Edits to a minibinder against Rpo7

The target is DNA-directed RNA polymerase subunit Rpo7 from Saccharolobus solfataricus.

Target sequence: MYKLIKARSIVRIPPNEFGKPLNEIALNELRQQYQEKILKDLGLVLAILNVKTSEEGILVFGDGATYHEVEFDMITYVPVVQEVVEGEVLQVDNYGIFVNLGPMDGLVHISQITDDTLKYDNVRGIIFGEKSKKVIQKGDKVRARVISVASTVTGRLPRIALTMRQPYLGKLEWITQTKK

Starting binder sequence: SRREREKERLQRELERLLEELFESMEIVEKEKKKLRVGDQILEVDIDDIKPDKDVLNDEKFLEELDSGDNPEIRRWRKLKRKIQEVFKRMKELN

Modelled complex:
Amino acid sequence: MYKLIKARSIVRIPPNEFGKPLNEIALNELRQQYQEKILKDLGLVLAILNVKTSEEGILVFGDGATYHEVEFDMITYVPVVQEVVEGEVLQVDNYGIFVNLGPMDGLVHISQITDDTLKYDNVRGIIFGEKSKKVIQKGDKVRARVISVASTVTGRLPRIALTMRQPYLGKLEWITQTKK
Amino acid sequence: SRREREKERLQRELERLLEELFESMEIVEKEKKKLRVGDQILEVDIDDIKPDKDVLNDEKFLEELDSGDNPEIRRWRKLKRKIQEVFKRMKELN
Repeated sequence: MYKLIKARSIVRIPPNEFGKPLNEIALNELRQQYQEKILKDLGLVLAILNVKTSEEGILVFGDGATYHEVEFDMITYVPVVQEVVEGEVLQVDNYGIFVNLGPMDGLVHISQITDDTLKYDNVRGIIFGEKSKKVIQKGDKVRARVISVASTVTGRLPRIALTMRQPYLGKLEWITQTKK
Repeated sequence: SRREREKERLQRELERLLEELFESMEIVEKEKKKLRVGDQILEVDIDDIKPDKDVLNDEKFLEELDSGDNPEIRRWRKLKRKIQEVFKRMKELN
């Protein structure tokens, strides 16, 4: 899920940046500090917006920089267990499929795709069901539920496990055909 | 460089799409939180917008999503797909 977060912090403005617009300097410093990072409880930072920098700065002895209070918005992405998501199949392997959710990817294990017995065709790069005649391949649009989110080593994207073996889930083509 | 200009263009497009996403959504009241990030403390008012969690977890919403009859739900889905496409293009540049 995406989140809008209103935040306050302190930005160090180095002497070589003096004279530039404060909000421009602060935006660049905030992007360097937070953007594309995973913040605990907040998620992956996708954007820094609406920066408002205090005109008053504080000098610190031994540091020629000024320190300014800033207010700003962050937009983040957080994978949430039990959330239903839609995405595109990026890759098909013998053990399952990788689905792009936008800023993050998830894995649907082959046992979580359908109730059918599924086979992998490594020549065509597809997973198919002989009984159901269902086919899933790169580029397919799918709907899945997040069943687990495992944090990895600091600075790496979490592992997202998905299922399509629930009502209203699966390849979107299959869902629309079932609703006849 | 050309690649760097394209990444900046995609980032601006992403920011525009993300702002549009929150314009169409209700904001839920949130508590203040202090977070330690390296040597700094980040004070946040967390405004959670729950379009995906509340909306996609509801069977009635999923039925409306599949029927295509609700214009607000169609707009939301289209917007989410545009955001996903921008991320896909950004990955191709890396």

All complex structures here are predictions, and the effects on binding are computed from them rather than measured.

1. With the starting design as the reference, what comes of changing leucine 42 to lysine in the binder's second strand? Result: Predicted binding is unchanged, and the edit is not kept. Leucine rests against target Ala7, Tyr34 and Phe72, whereas the lysine mutant shifts its pose and forms backbone hydrogen bonds with target Leu4 and Lys6. The new pairing may offset the lost hydrophobic contacts.

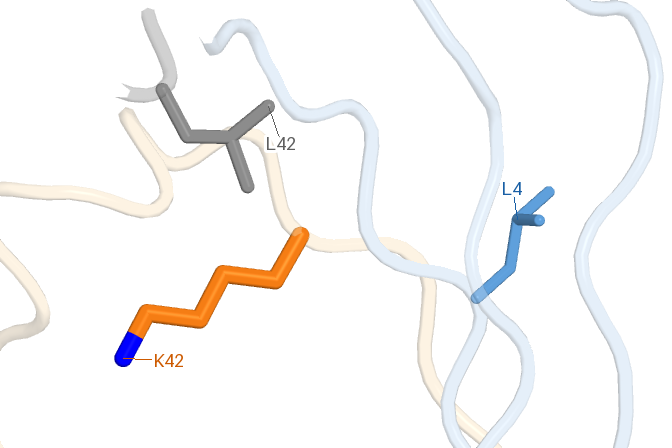
Leucine 42 to lysine near target Leu4, with the old binder laid onto the new pose, the old side chain gray, the new one orange and the target blue. In every panel, a dashed line is a polar contact in that particular model; the text counts only contacts that most of the models share.

2. What if the binder changes aspartate 45 to glycine in strand 2 and leucine 56 to tyrosine in helix 2? Result: The pair is predicted to be harmless, and the reference stays. Glycine gives up a salt bridge to target Arg8 but preserves the backbone pairing with target Lys6, which needs no side chain. Tyrosine loses leucine's contact with target Val84 and finds no stable partner.

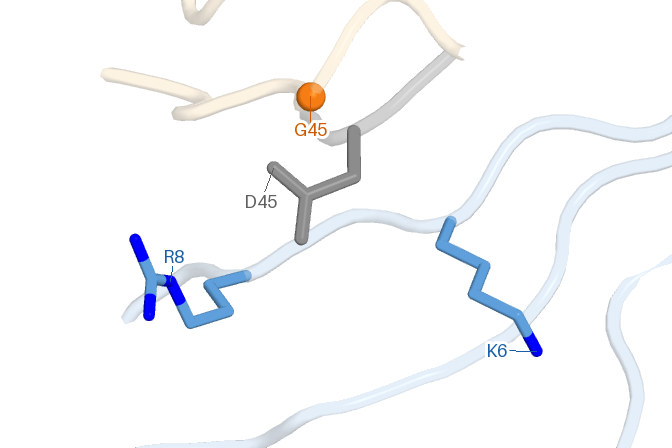
Aspartate 45 to glycine, with target Lys6 and Arg8.

3. How does the binder fare with glutamate 59 to isoleucine in helix 3 and lysine 80 to tyrosine in helix 4? Result: The predicted effect is neutral, so neither edit is kept. Position 59 still lies against target Tyr168, and position 80 against target Tyr2. The carbon chains of the original charged residues may already cover these rings adequately.

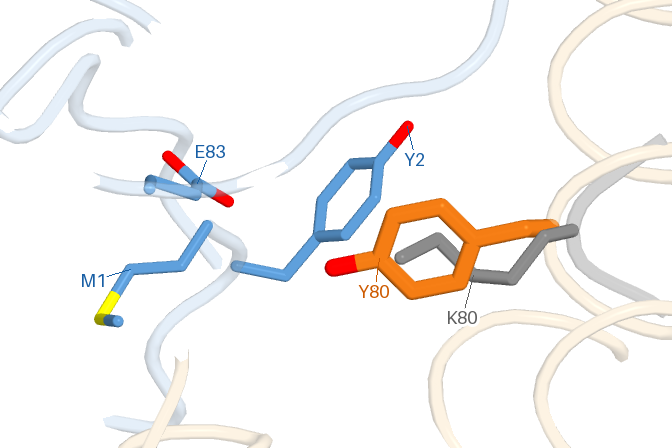
Lysine 80 to tyrosine, with target Met1, Tyr2 and Glu83.

4. What follows from aspartate 52 to arginine in binder helix 2, together with glutamine 84 to valine in helix 4? Result: Predicted binding is unchanged, as is the reference. Arginine removes a negative charge near target Glu83 but makes no lasting contact. Valine still touches target Leu101 and Gly102 but cannot form glutamine's hydrogen bonds to the target backbone at Glu86 and Leu101. A gain and a loss may cancel.

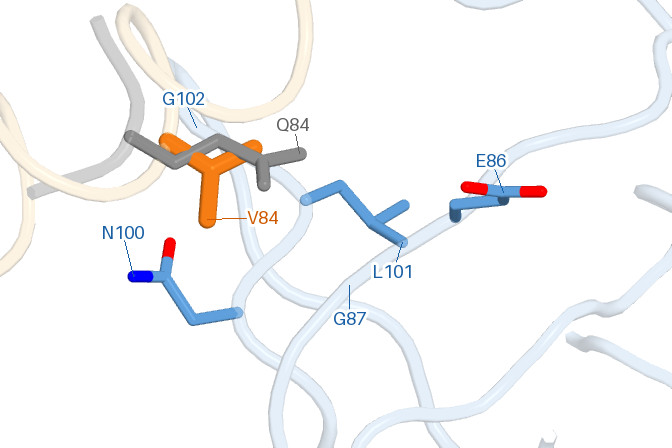
Glutamine 84 to valine, with target Glu86, Leu101 and Gly102.

5. What does lysine 32 to leucine do in the binder's first strand? Result: It is predicted to be harmless and is not carried forward. A positive charge near target Arg8 disappears, but leucine finds no steady partner. The pose shifts, pairing binder Gly38 with the backbone of target Leu4 while other first-strand contacts are lost, which may offset any relief from repulsion.

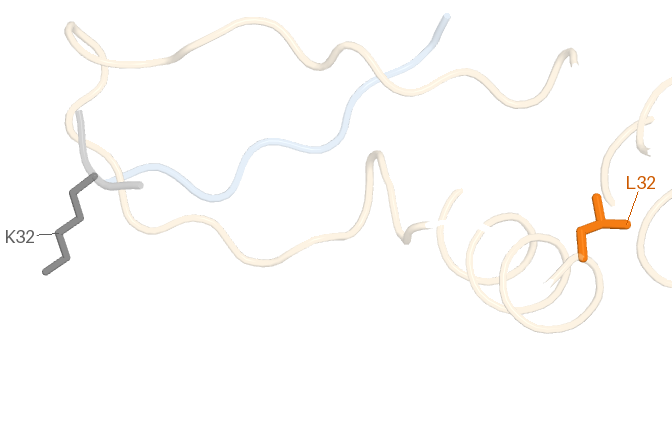
Lysine 32 to leucine, with the old binder laid onto the new pose and no target residue near enough to draw.

6. What about glutamate 59 to isoleucine with aspartate 66 to glutamate, both in binder helix 3? Result: Predicted binding is unchanged, and the starting design remains the reference. Isoleucine again maintains the contact with target Tyr168. The longer acid at 66 keeps the salt bridge to target Arg143 and also reaches target Tyr168, Ile175 and Lys179. Losses along the binder's strands may balance these additions.

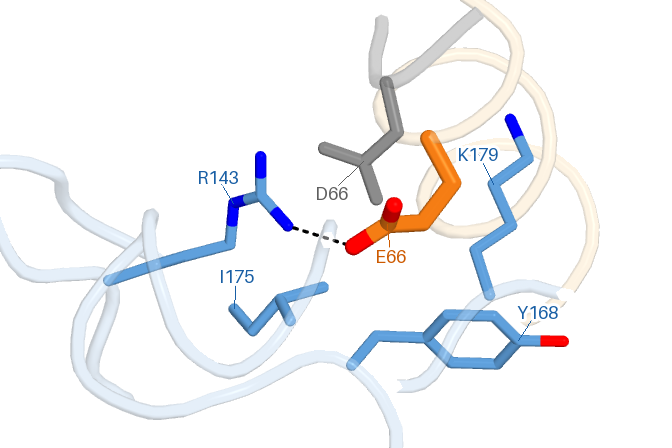
Aspartate 66 to glutamate, with target Arg143, Tyr168, Ile175 and Lys179.

7. What if the binder takes aspartate 45 to glutamate in strand 2 and aspartate 66 to glutamine in helix 3? Result: Predicted binding is greatly improved, and this mutant becomes the reference. Binder Glu45 loses the salt bridge to target Arg8 but lies along target Lys6, with its backbone pairing intact. Nearby, binder Ile46 gains contact with target Lys3 and Ile5, and binder Asp47 forms a salt bridge with target Lys6. Glutamine trades the salt bridge to target Arg143 for a hydrogen bond, touches target Tyr168 and Ile175, and hydrogen-bonds to the latter's backbone. A neutral amide may suit this partly hydrophobic patch, or the strand may sit better, but neither edit can be credited alone.

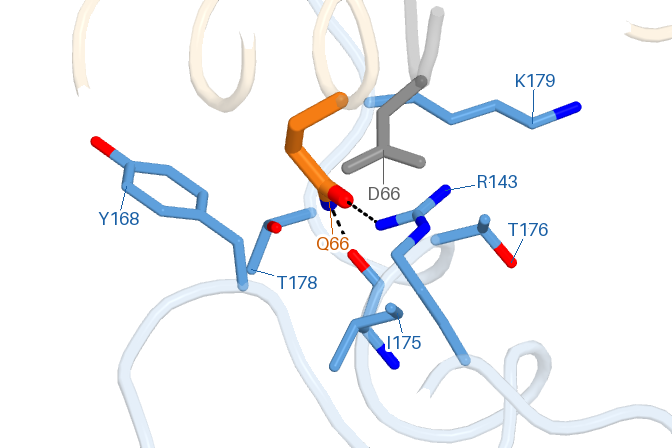
Aspartate 66 to glutamine, with target Arg143, Tyr168 and Ile175.

8. How do glutamine 40 to arginine and glutamate 45 to histidine, both in binder strand 2, compare with this reference? Result: The predicted effect is negative, and both are dropped. Arginine retains the hydrogen bond to the backbone of target Ile10 but loses the one to target Ser9. Histidine keeps backbone pairing with target Lys6 but no longer rests against it, and binder Ile46 parts from target Ile5. A looser fit along the strand is a plausible cause.

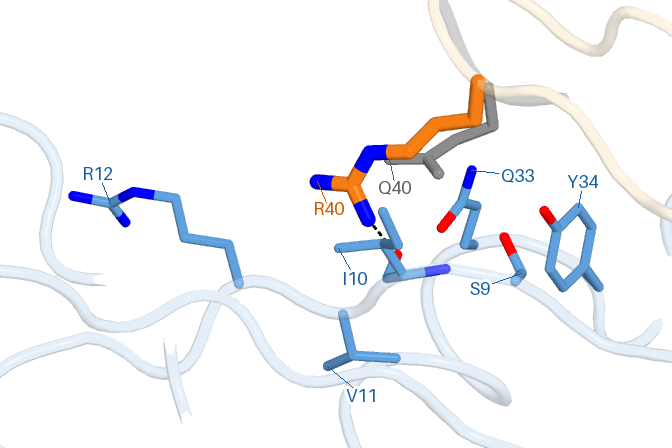
Glutamine 40 to arginine, with target Ser9, Ile10 and Tyr34.

9. What is the effect of leucine 56 to glutamate in binder helix 2 and glutamine 66 to asparagine in helix 3? Result: The pair is predicted to be harmless, and the reference stands. Glutamate abandons leucine's contacts with target Met1, Val80, Gln82 and Glu83. The shorter amide still meets target Arg143 and Tyr168 but misses Ile175, suggesting that this extra reach is dispensable. A new salt bridge between binder Asp58 and target Arg145 may also compensate.

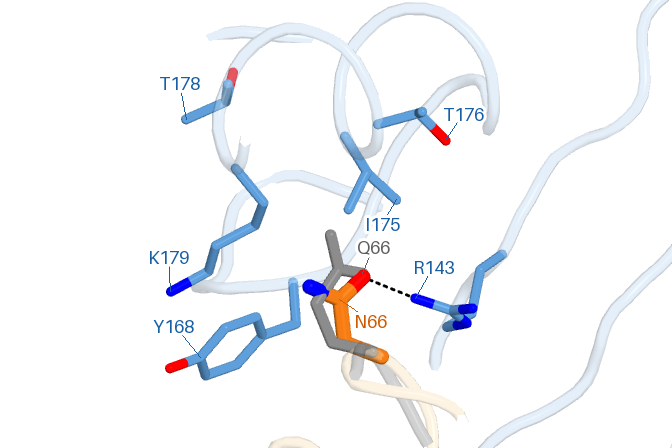
Glutamine 66 to asparagine, with target Arg143, Tyr168 and Ile175.

10. What happens when the binder's leucine 56 to glutamate comes with aspartate 47 to proline in strand 2? Result: Predicted binding is reduced, so the mutant is set aside. Aspartate pairs with the backbone of target Leu4 and forms a salt bridge with target Lys6. Proline, lacking a backbone NH and a charge, does neither. Binder Glu56 only grazes target Arg145, but since it is tolerated in mutant 9, proline is the likelier cause.

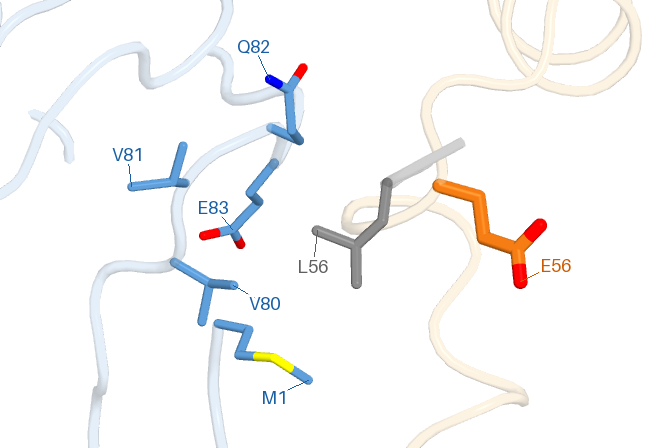
Leucine 56 to glutamate, with target Met1, Val80, Gln82 and Glu83.

11. What comes of shortening glutamate 43 to aspartate in binder strand 2? Result: Predicted binding is unchanged, and glutamate stays. The salt bridge to target Arg8 goes, while the backbone pairing with it survives. That bridge may matter little, or new hydrogen bonds from binder Gln40 to target Gln33 and Tyr34 may make up for it.

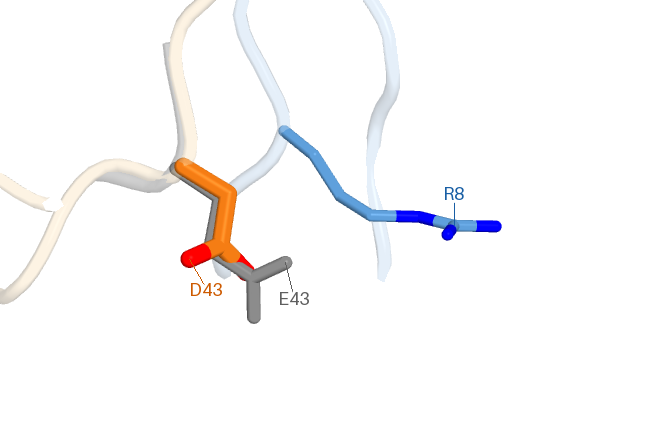
Glutamate 43 to aspartate, with target Arg8.

12. How does the binder respond to aspartate 48 to isoleucine in strand 2, leucine 56 to alanine in helix 2 and glutamate 63 to isoleucine in helix 3? Result: The predicted effect is neutral, and none is kept. Binder Ile48 exchanges a salt bridge to target Lys3 for packing against target Met1 and Lys3. Of leucine's partners, alanine retains only target Gln82. Binder Ile63 touches target Tyr168 without the former hydrogen bond. Added packing may balance these losses.

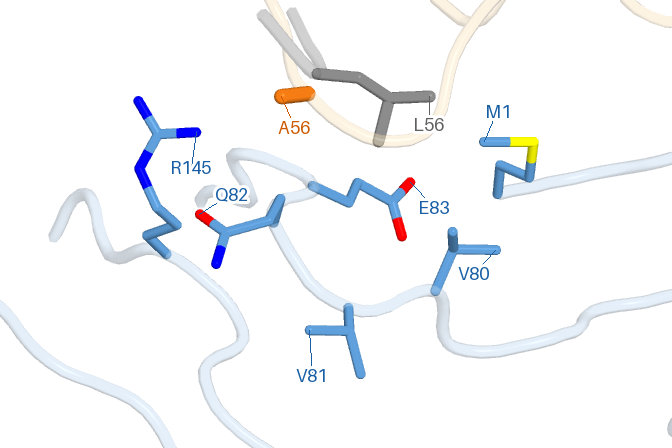
Leucine 56 to alanine, with target Met1, Val80, Gln82 and Glu83.

13. What about glutamate 15 to tyrosine in binder helix 1 and lysine 88 to histidine in helix 4? Result: Together they are predicted to be harmless, leaving the reference in place. Tyrosine replaces the salt bridge to target Arg31 with packing, stays against target Ala47 and Leu49, and hydrogen-bonds to target Gln35 and the Ile48 backbone. Histidine loses the salt bridge to target Glu88, so opposing effects may be hidden in the pair.

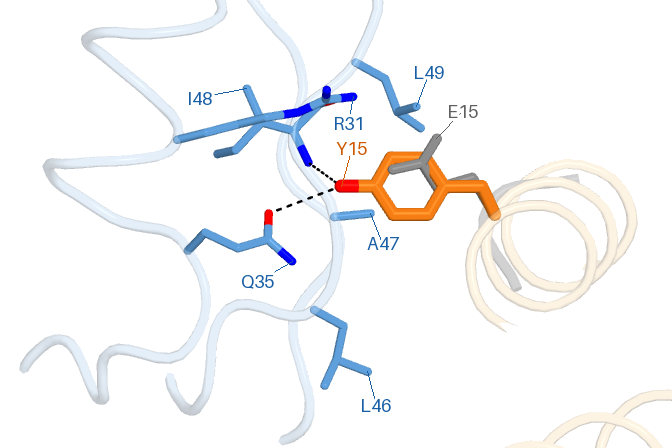
Glutamate 15 to tyrosine, with target Arg31, Gln35, Ile48 and Leu49.

14. What does glutamate 19 to threonine do in binder helix 1? Result: It is predicted to be slightly helpful, and the mutant becomes the reference. Glutamate leans on target Leu49, whereas threonine only brushes target Leu49 and Ile75, so the local contacts do not explain the gain. Farther away, binder Asp48 settles against target Lys3, and binder Glu59 against target Tyr168.

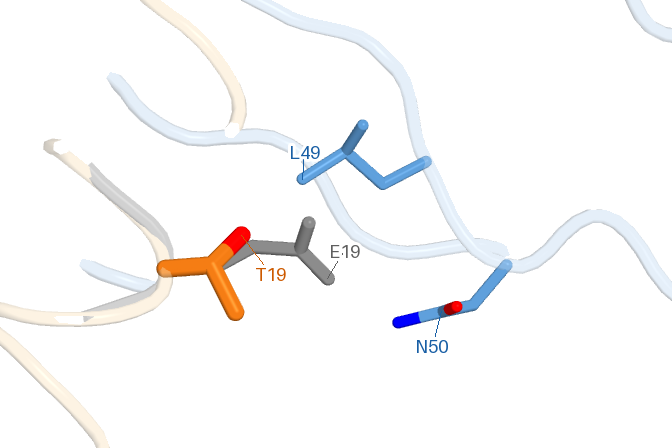
Glutamate 19 to threonine, with target Leu49 and Asn50.

15. What if the binder combines leucine 35 to valine in strand 1, aspartate 48 to threonine in strand 2 and lysine 78 to glutamate in helix 4? Result: The predicted effect is slightly positive, and all three are kept. Valine maintains the contact with target Leu42, while binder Val37 regains target Leu39. Threonine meets target Lys3 through a hydrogen bond instead of packing and a salt bridge. Position 78 has no stable target contact in either form. Valine and threonine favor strands and may steady this region, though no edit is isolated.

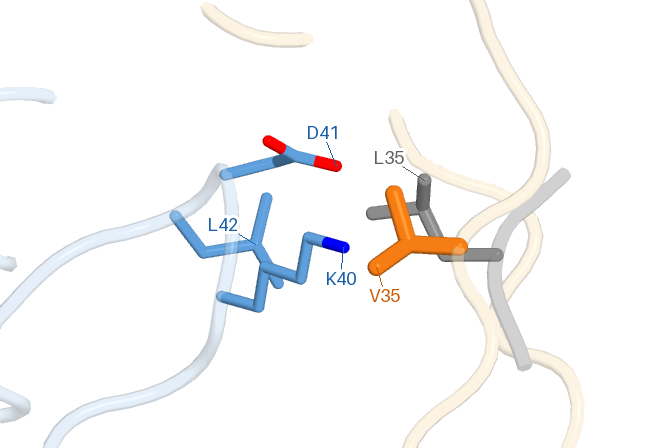
Leucine 35 to valine, with target Lys40, Asp41 and Leu42.

The best design overall is mutant 15, whose predicted binding is greatly improved over the start. It carries Thr19, Val35, Glu45, Thr48, Gln66 and Glu78.

Final binder sequence: SRREREKERLQRELERLLTELFESMEIVEKEKKKVRVGDQILEVEIDTIKPDKDVLNDEKFLEELQSGDNPEIRRWRELKRKIQEVFKRMKELN

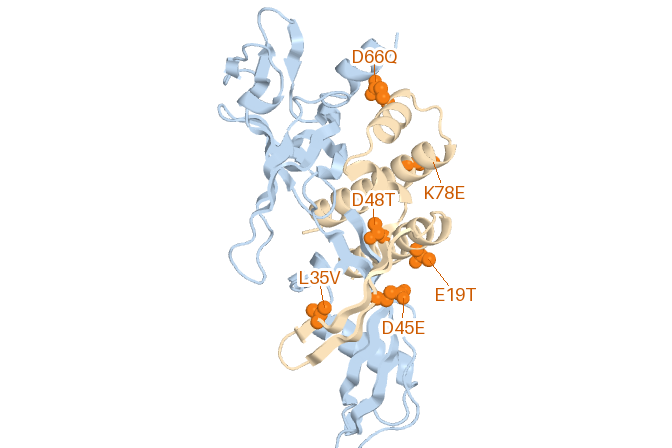
The whole final complex, with the target pale blue, the binder pale orange and the side chains that differ from the start as orange spheres.

What does this target want from a binder? The predictions favor a strand that pairs through binder positions 43, 45 and 47 with the backbone of target Arg8, Lys6 and Leu4. In the best design, acids at 45 and 47 complement target Lys6, binder Val44 and Ile46 add hydrophobic packing, and binder Gln40 hydrogen-bonds to target Ser9 and Ile10. The largest predicted gain combines binder Glu45 with a neutral amide at 66, beside target Arg143 and Tyr168.

The modelled interface also rests on hydrophobic binder residues that no mutant tests: Leu18, Leu21 and Phe22 around target Tyr2, and Phe87 against target Leu46 and Pro103. Around them, binder Glu15, Arg77, Lys88 and Lys91 form salt bridges with target Arg31, Glu86, Glu88 and Asp105, respectively. Binder positions 56, 59 and 80 appear tolerant of change. The predictions argue against disturbing the paired strand, particularly with proline at 47 or with arginine at 40 combined with histidine at 45.